# A minibinder against a DksA/TraR zinc finger protein

Our target is a DksA/TraR C4-type zinc finger domain-containing protein from Candidatus Yanofskybacteria. Here is its sequence, possibly just one domain: MDKEELKKLLENLNNRVKEIDNELASIATENPLVRGDFNVRVEDVGQSQEDAAQEAGELDRQQALVNTLETERKDVITTINKIKSGEYGRCEKCSTDINPARLRAMPAALFCIGCAKKTRF

The site is mostly helical, with exposed hydrophobic side chains among charged ones. We start with this 64-residue minibinder: SDDEIIQILRALQFLFQAAKKSGGSGDSFFIKSIIRKILDVLVERTDDDSILKKIYDFRQELQQ

This is the structural model for those sequences.
């Protein structure tokens, strides 16, 4: 990738980190339990278990979103650091150049196709 | 397989359009994040430049 493409990518990645941080902060404000232990309510026995199940389901959904965003955030930051260090576009396992089409399709790609397949199994 | 990847891409495009019609930017943000993660998995399963291009084009659509 040329220097102009990398500059645009770096700007997009920095903006993406800001978006993720804003969303994580919003989730934490709406539901403080998402990032801590699930707070098991001491419920009235024999009352609506449907409300408790609905709360647990919503907490699970928000935790899955947080996990997804944190994983993306980590990958984005790793990519930013590689661009800054001049190591972007090289496979982290075998140091070969990653196919540019793969880098465009997945800007945070860390591995070439051969190493990516091995890692996924 | 590449055929399965194409089917998954179609399903993700329908999911994205459905999320846009529902109108919530918060829900749209979550759906986009899930779709991006799935696209990353698909990129790791193929070396076909045509499929990689379709993934790139869809990723650009998500950035709007």
């Amino acid at each position: 990738m040329d220097k102009e493409e990398l500059k645009k990518l770096l700007e997009n990645l920095n903006n993406r980190v800001k978006e993720i941080d804003n969303e994580l902060a919003s989730i934490a404000t709406e539901n403080p339990l998402v990032r801590g232990d699930f707070n098991v309510r001491v419920e009235d026995v024999g009352q609506s278990q449907e409300d408790a199940a609905q709360e647990a389901g919503e907490l699970d959904r928000q935790q899955a979103l947080v996990n997804t965003l944190e994983t993306e955030r980590k990958d984005v930051i790793t990519t930013i650091n590689k661009i800054k260090s001049g190591e972007y576009g090289r496979c982290e396992k075998c140091s070969t150049d990653i196919n540019p089409a793969r880098l465009r399709a997945m800007p945070a790609a860390l591995f070439c196709i051969g190493c990516a397949k091995k890692t996924r199994f | 397989s590449d055929d399965e990847i194409i089917q998954i891409l179609r399903a993700l495009q329908f999911l994205f359009q459905a999320a846009k019609k529902s109108g919530g930017s918060g829900d749209s943000f979550f759906i986009k994040s899930i779709i991006r993660k799935i696209l990353d998995v698909l990129v790791e399963r193929t070396d076909d430049d045509s499929i990689l291009k379709k993934i790139y084009d869809f990723r650009q659509e998500l950035q709007q």

The binder's second helix runs from the target's Arg16, Glu23 and Leu65 to its Arg102 and Met106, while the third follows target residues Asn99 to Pro107. Every structure and outcome here is computed, and none has been checked by experiment. Each mutant is built from the best design so far, the incumbent, and replaces it only by scoring above it.

## Along the second and third helices

We begin with Arg36Trp/Asp40Phe/Arg59Leu. Binder Arg36 sits near the like-charged target Arg16, Asp40 rests on target Met106, and Arg59 hydrogen-bonds to the backbone of target Ala105. The mutant scores below the starting design. Its placement is uncertain, but leucine's side chain cannot supply that hydrogen bond, which may contribute.

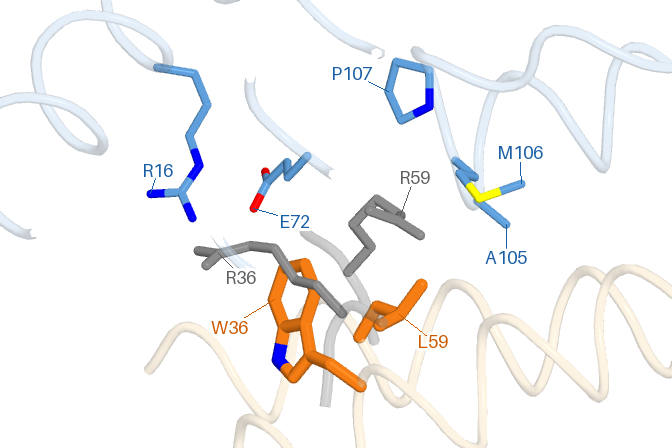
Arg59Leu and Arg36Trp near target Arg16, Ala105 and Pro107, with old side chains gray, new ones orange and target residues blue. In every panel, a dashed line is a polar contact in that particular model; the description keeps to bonds found in a majority of the models.

Next comes Phe29Tyr/Asp40Glu/Asp47Ser. Binder Phe29 lies against target Arg16, Glu23 and Leu69, Asp40 meets target Met106, and the loop's Asp47 forms a salt bridge with target Arg102. The modelled interaction gets weaker. No reliable arrangement emerges, so losing the loop's charge is only a possible cause.

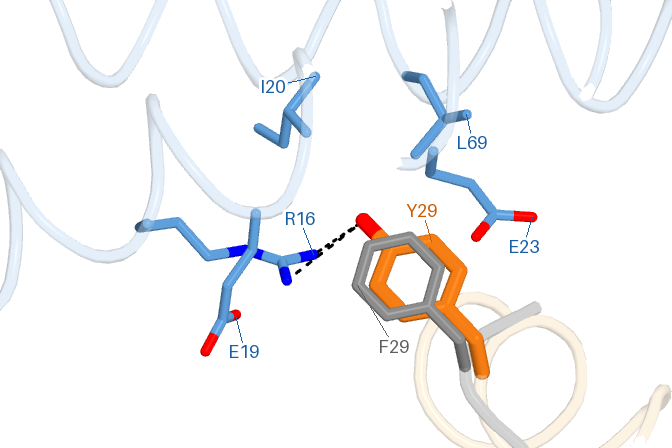
Phe29Tyr beside target Arg16, Glu23 and Leu69.

Phe29Ser/Phe30Leu/Arg59Glu replaces the rings touching target Leu69 and Leu65, along with the arginine bonded to target Ala105. We expect a weaker binder. It finds no dependable position, perhaps because smaller side chains cover those leucines poorly.

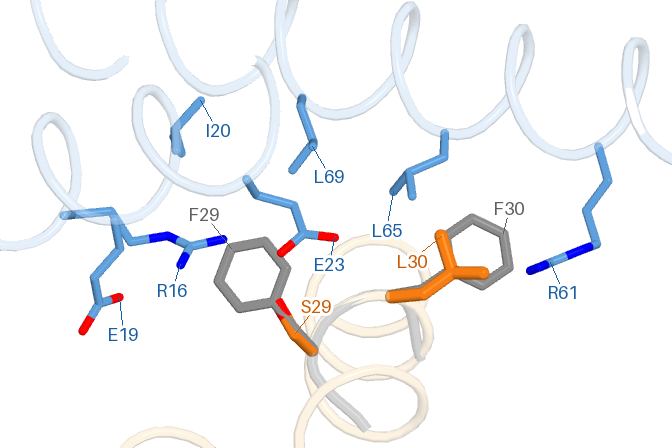
Phe29Ser and Phe30Leu overlaid on the earlier pose, near target Arg16, Glu23, Leu65 and Leu69.

Now take Val43Leu/Glu44Val/Leu52Met. The binder's Val43 and Leu52 both contact target Arg102 and Ala105, and its Glu44 pairs with target Arg120. This scores below the incumbent. The substitutions are all hydrophobic, but without a trustworthy complex we cannot tell whether shape or lost charge matters.

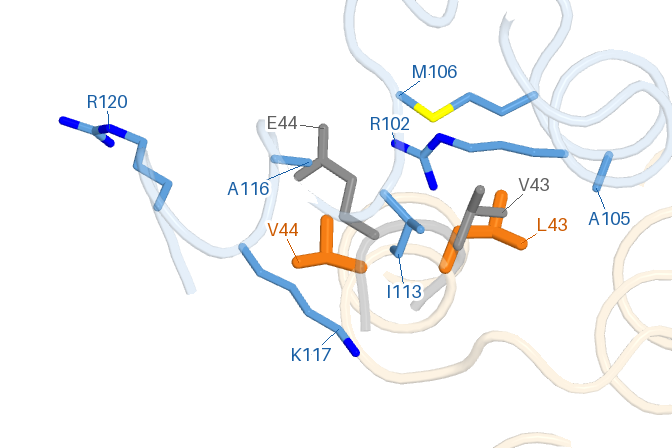
Val43Leu and Glu44Val among target Arg102, Met106 and Arg120.

In Val43Asp/Thr46Met/Tyr56Trp, the original valine and threonine make backbone hydrogen bonds to target Arg102, and the tyrosine leans on target Arg104. The modelled interaction weakens, and the binding geometry is unresolved. A charge beside target Ala105 and Met106 may be costly to bury.

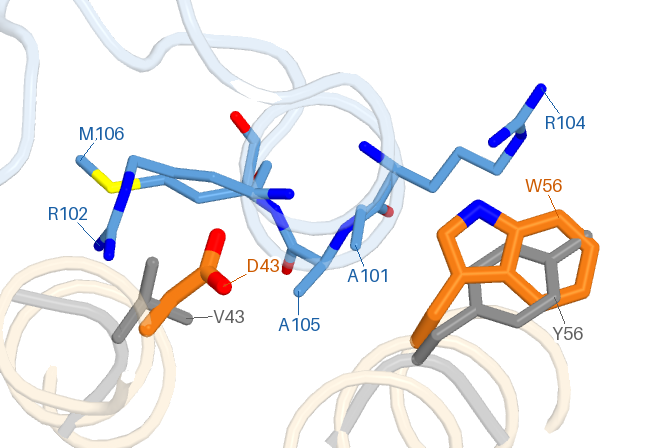
Val43Asp and Tyr56Trp overlaid on the earlier pose, near target Arg102, Arg104 and Met106.

## Around the target's Arg102 and Ala105

Consider Phe30Tyr/Glu44Asn/Leu52Tyr. Binder Phe30 touches target Leu65, Glu44 meets target Ala116 and Arg120, and Leu52 covers target Ala101, Arg102 and Ala105. The mutant scores above the starting design and becomes the incumbent. Both tyrosines keep their predecessors' partners, while binder Asn44 trades the salt bridge for a hydrogen bond to target Arg102, and binder Thr46 loses its own bond to that arginine. The new bond or the broader ring at 52 could explain the gain.

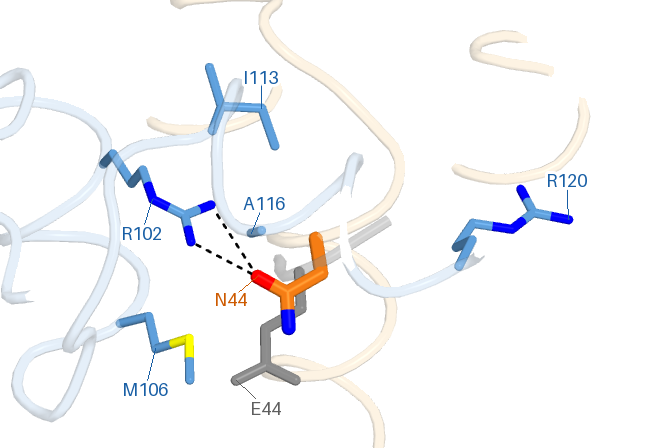
Glu44Asn among target Arg102, Met106 and Arg120.

Asp49Ser/Tyr52Gln/Tyr56Ser alters the third helix, where the aspartate hydrogen-bonds to target Asn99 and the tyrosines cover target Ala101, Arg102, Arg104 and Ala105. A weaker binder is expected. Binder Ser49 has no lasting partner and Gln52 keeps only target Ala101, although Ser56 adds a bond to the backbone of target Arg104. That bond apparently cannot repay the losses.

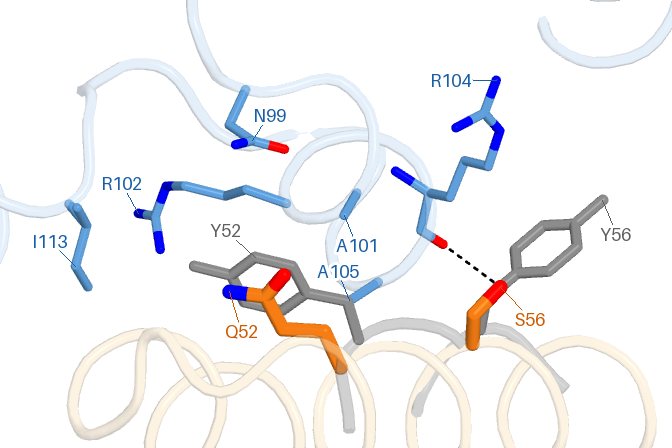
Tyr52Gln and Tyr56Ser beside target Ala101, Arg102, Arg104 and Ala105.

Phe29Val/Tyr30Phe/Tyr52Leu shrinks the side chain on target Arg16, Glu23 and Leu69, and restores the original residues facing target Leu65 and Ala105. It scores below the incumbent. The restored residues keep the same partners, but binder Val29 reaches only target Glu23, and Val43 no longer nestles against target Arg102. One or both tyrosines may offer a closer fit.

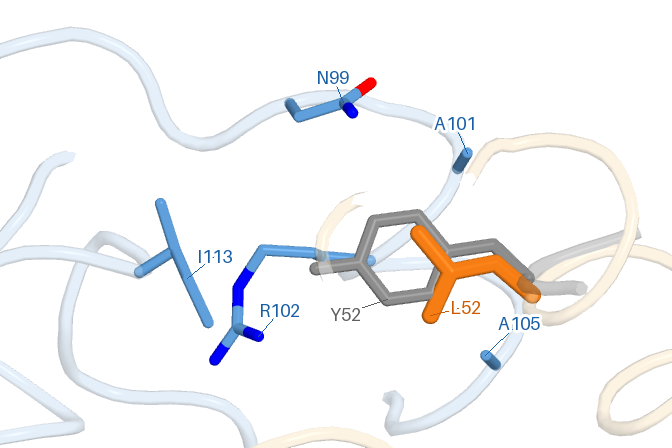
Tyr52Leu facing target Ala101, Arg102 and Ala105.

With Asp40Leu/Tyr52Phe/Ile55Gln, we change the aspartate on target Met106 and the tyrosine and isoleucine on target Ala105. The modelled interaction gets much weaker, leaving no credible docking. A polar glutamine may suit that alanine's methyl group poorly, or the tyrosine hydroxyl may be missed.

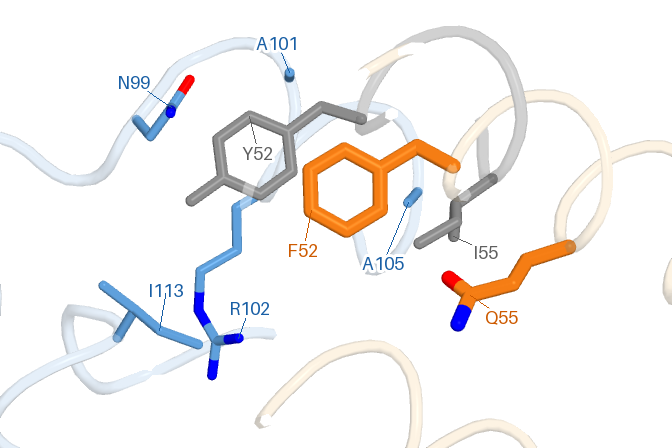
Tyr52Phe and Ile55Gln near target Ala101, Arg102 and Ala105.

Phe29Asp/Val43Ile/Asp49Ala replaces the ring against target Glu23, the valine against target Met106 and the hydrogen-bond partner of target Asn99. This mutant scores far below the incumbent and cannot be placed reliably. Repulsion from target Glu23, crowding at binder position 43 and the missing bond are all plausible causes.

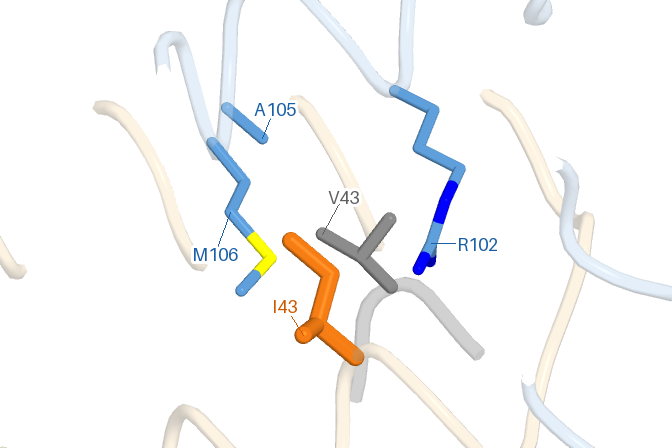
Val43Ile beside target Arg102, Ala105 and Met106.

What about Tyr52Lys/Arg59Gln/Gln63Lys? The binder's Tyr52 and Arg59 both meet target Ala105, while its Gln63 just grazes target Asn12. The prediction is a much weaker binder, with no settled orientation. Lysine at 52 would bring positive charge toward target Arg102, which may be unfavorable.

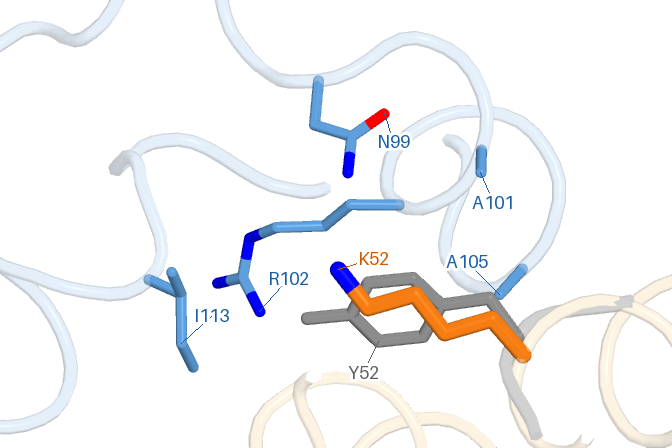
Tyr52Lys overlaid on the earlier pose, near target Ala101, Arg102 and Ala105.

## Between the target's Glu23 and Met106

We turn to Phe14Arg/Phe29Leu/Val43Ala. Binder Phe14 has no regular target partner, Phe29 spans target Arg16, Glu23 and Leu69, and Val43 sits among target Arg102, Ala105 and Met106. The modelled interaction gets stronger, so all three substitutions carry forward.

Binder Arg14 stays unengaged, Leu29 touches target Glu23, and Ala43 keeps target Met106 and the backbone bond to target Arg102. Elsewhere, binder Lys37 gains a hydrogen bond to target Thr68, while the binder's Asn44 and Asp49 settle against target Met106 and Ala101, respectively. Smaller side chains may let the second helix sit closer.

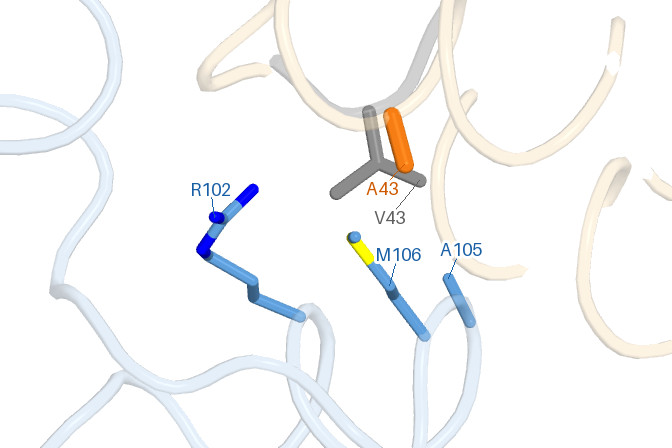
Val43Ala beside target Arg102, Ala105 and Met106.

Tyr52Phe/Tyr56His/Arg59Glu changes the rings on target Arg102 and Arg104 and the donor to the backbone of target Ala105. It scores far below the new incumbent. The complex is too uncertain to read, though glutamate's inability to donate that hydrogen bond may matter.

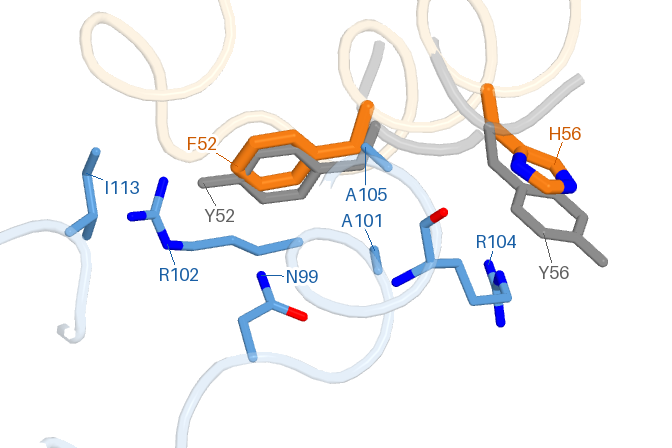
Tyr52Phe and Tyr56His near target Arg102, Arg104 and Ala105.

In Ser25Ala/Leu29Trp/Arg36Ala, the outgoing serine brushes target Glu30, the leucine touches target Glu23, and the arginine lies against target Arg16. We expect a weaker binder. The tryptophan reaches no new partner, neither alanine holds a contact, and the binder's Lys37 and Gln63 lose hydrogen bonds to target Thr68 and the Asn12 backbone. Those losses seem to outweigh any relief from separating like charges.

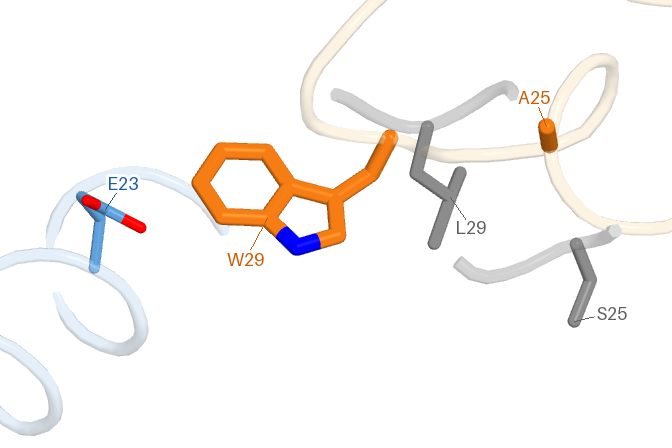
Leu29Trp and Ser25Ala with target Glu23, the old binder overlaid on the new pose.

Gly26Lys/Asp40Glu/Asp49Arg replaces a glycine skimming target Arg61, an aspartate on target Met106, and another bonded to target Asn99. The modelled interaction becomes much weaker. Binder Lys26 makes only glancing contacts, Glu40 approaches the like-charged target Asp75, and Arg49 hardly reaches target Asn99. The bonds to target Thr68 and Asn12 also disappear, so repulsion and lost hydrogen bonding probably combine.

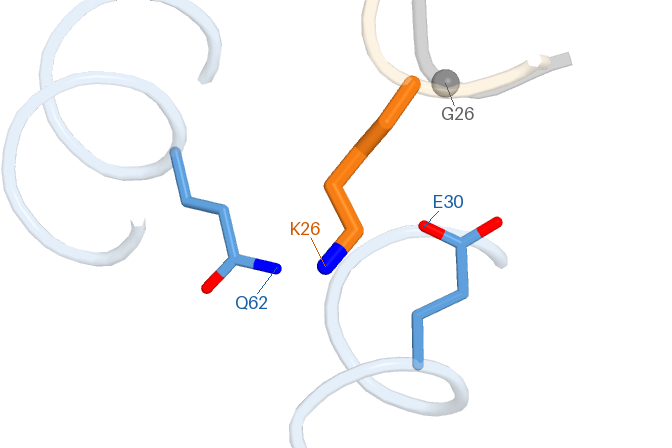
Gly26Lys near target Glu30 and Gln62.

Now consider Leu29Val/Ser33Asn/Tyr52Leu. Binder Leu29 meets target Glu23, Ser33 lightly touches target Leu65 and Thr68, and Tyr52 covers the patch around target Arg102. The mutant scores below the incumbent. Binder positions 29 and 52 keep their partners, and Asn33 bonds to target Arg16 and rests on target Leu65. Yet the bonds to target Thr68 and Asn12 go, suggesting a local gain paid for elsewhere.

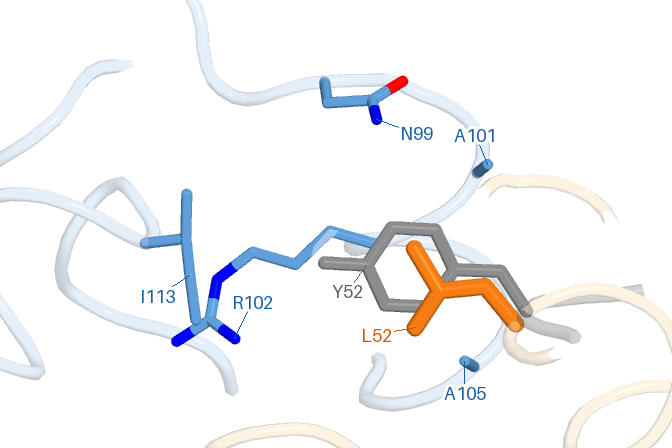
Tyr52Leu facing target Ala101, Arg102 and Ala105.

## The first helix and the edge of the site

Glu4Pro/Ile6Leu/Gln7Arg falls in the binder's first helix, where none of these residues consistently meets the target. This is expected to be a stronger binder, and it becomes the incumbent. The new residues also stay off the target, while binder Arg59 shifts its packing from target Pro107 to Ala105. The contacts do not explain the gain; an effect on the binder's own fold is possible.

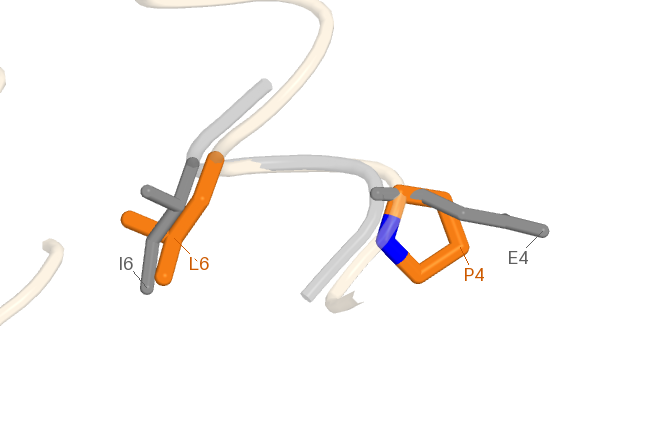
Glu4Pro and Ile6Leu, with no target residue close enough to draw.

With Ser33Asp/Arg36Asn/Gln63Asn, we replace the serine near target Leu65, the arginine against target Arg16 and the glutamine bonded to the backbone of target Asn12. The modelled interaction gets weaker. Binder Asp33 forms a salt bridge with target Arg16, but neither asparagine finds a lasting partner, and the binder shifts, losing packing against target Glu23, Arg61 and Thr68. The charge pair seems to be worth less than the wider fit.

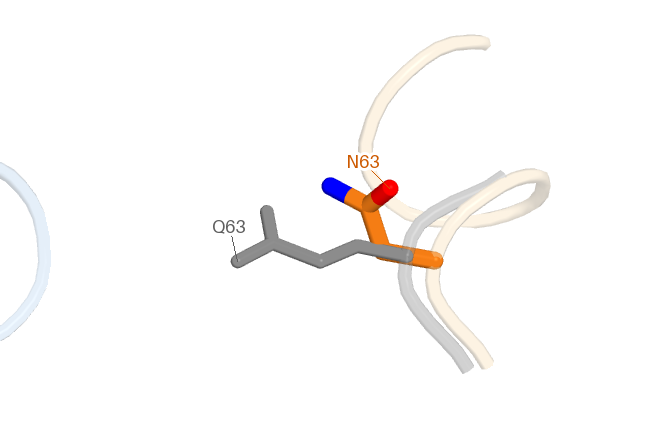
Gln63Asn, with the old binder overlaid on the new pose and no target residue close enough to draw.

Leu29Ile/Tyr30Gln/Tyr56Gln changes side chains resting on target Glu23, Arg61 and Arg104, respectively. It scores far below the incumbent, and no convincing placement appears. Aromatic rings can lie broadly against arginines, and glutamine may be a poor stand-in.

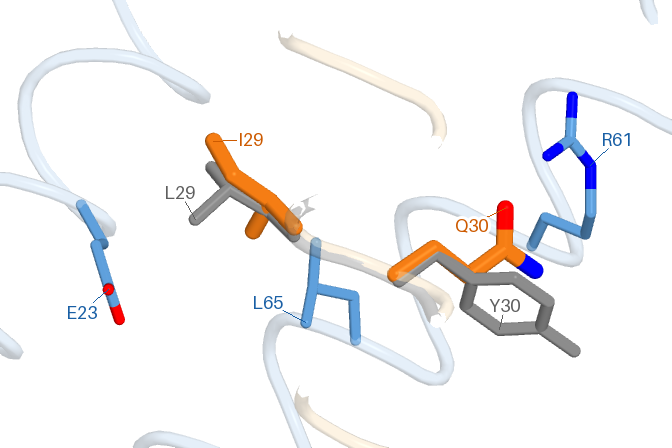
Tyr30Gln and Leu29Ile overlaid on the earlier pose, near target Glu23, Arg61 and Leu65.

## The interface as a whole

The best design combines Phe30Tyr/Glu44Asn/Leu52Tyr, Phe14Arg/Phe29Leu/Val43Ala and Glu4Pro/Ile6Leu/Gln7Arg. It scores far above the start and has a confidently predicted interface. Here is its sequence: SDDPILRILRALQRLFQAAKKSGGSGDSLYIKSIIRKILDVLANRTDDDSIYKKIYDFRQELQQ

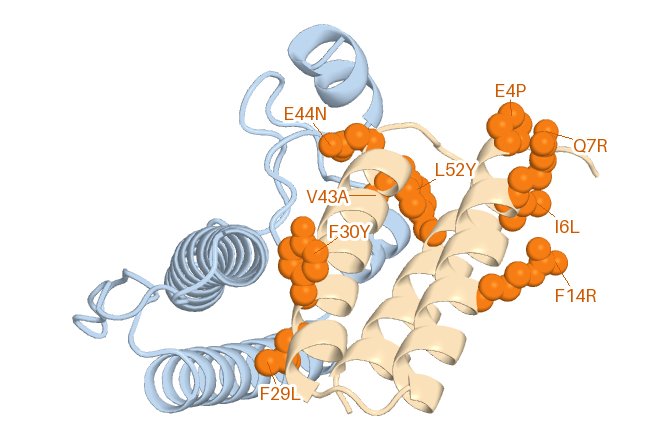
The final complex, with the target pale blue, the binder pale orange and side chains that differ from the start as orange spheres.

So what does this target want? Substitutions always come in groups here, so no single one is proven responsible. On the binder's third helix, the predictions favor Tyr52 and Ile55 over the patch around target Ala105, with Tyr56 against target Arg104. Hydrogen bonds flank them, from binder Asp49 to target Asn99 and from binder Arg59 and Gln63 to the target's backbone.

On the binder's second helix, they favor a small Ala43 and a polar Asn44 at target Arg102, with a short Asp40 on target Met106. Toward the other end, the binder's Leu29, Tyr30 and Lys37 meet target Glu23, Arg61 and Thr68, respectively, and its Asp27 forms a salt bridge with that same arginine.

The predictions argue against bulk or charge at binder position 43, against replacing the interface tyrosines, and against giving up the hydrogen bonds at 49 and 59. Even binder Arg36, despite its like-charged neighbor, is replaced only in mutants that score lower. They favor preserving the fit along both helices over adding a bond that disturbs it.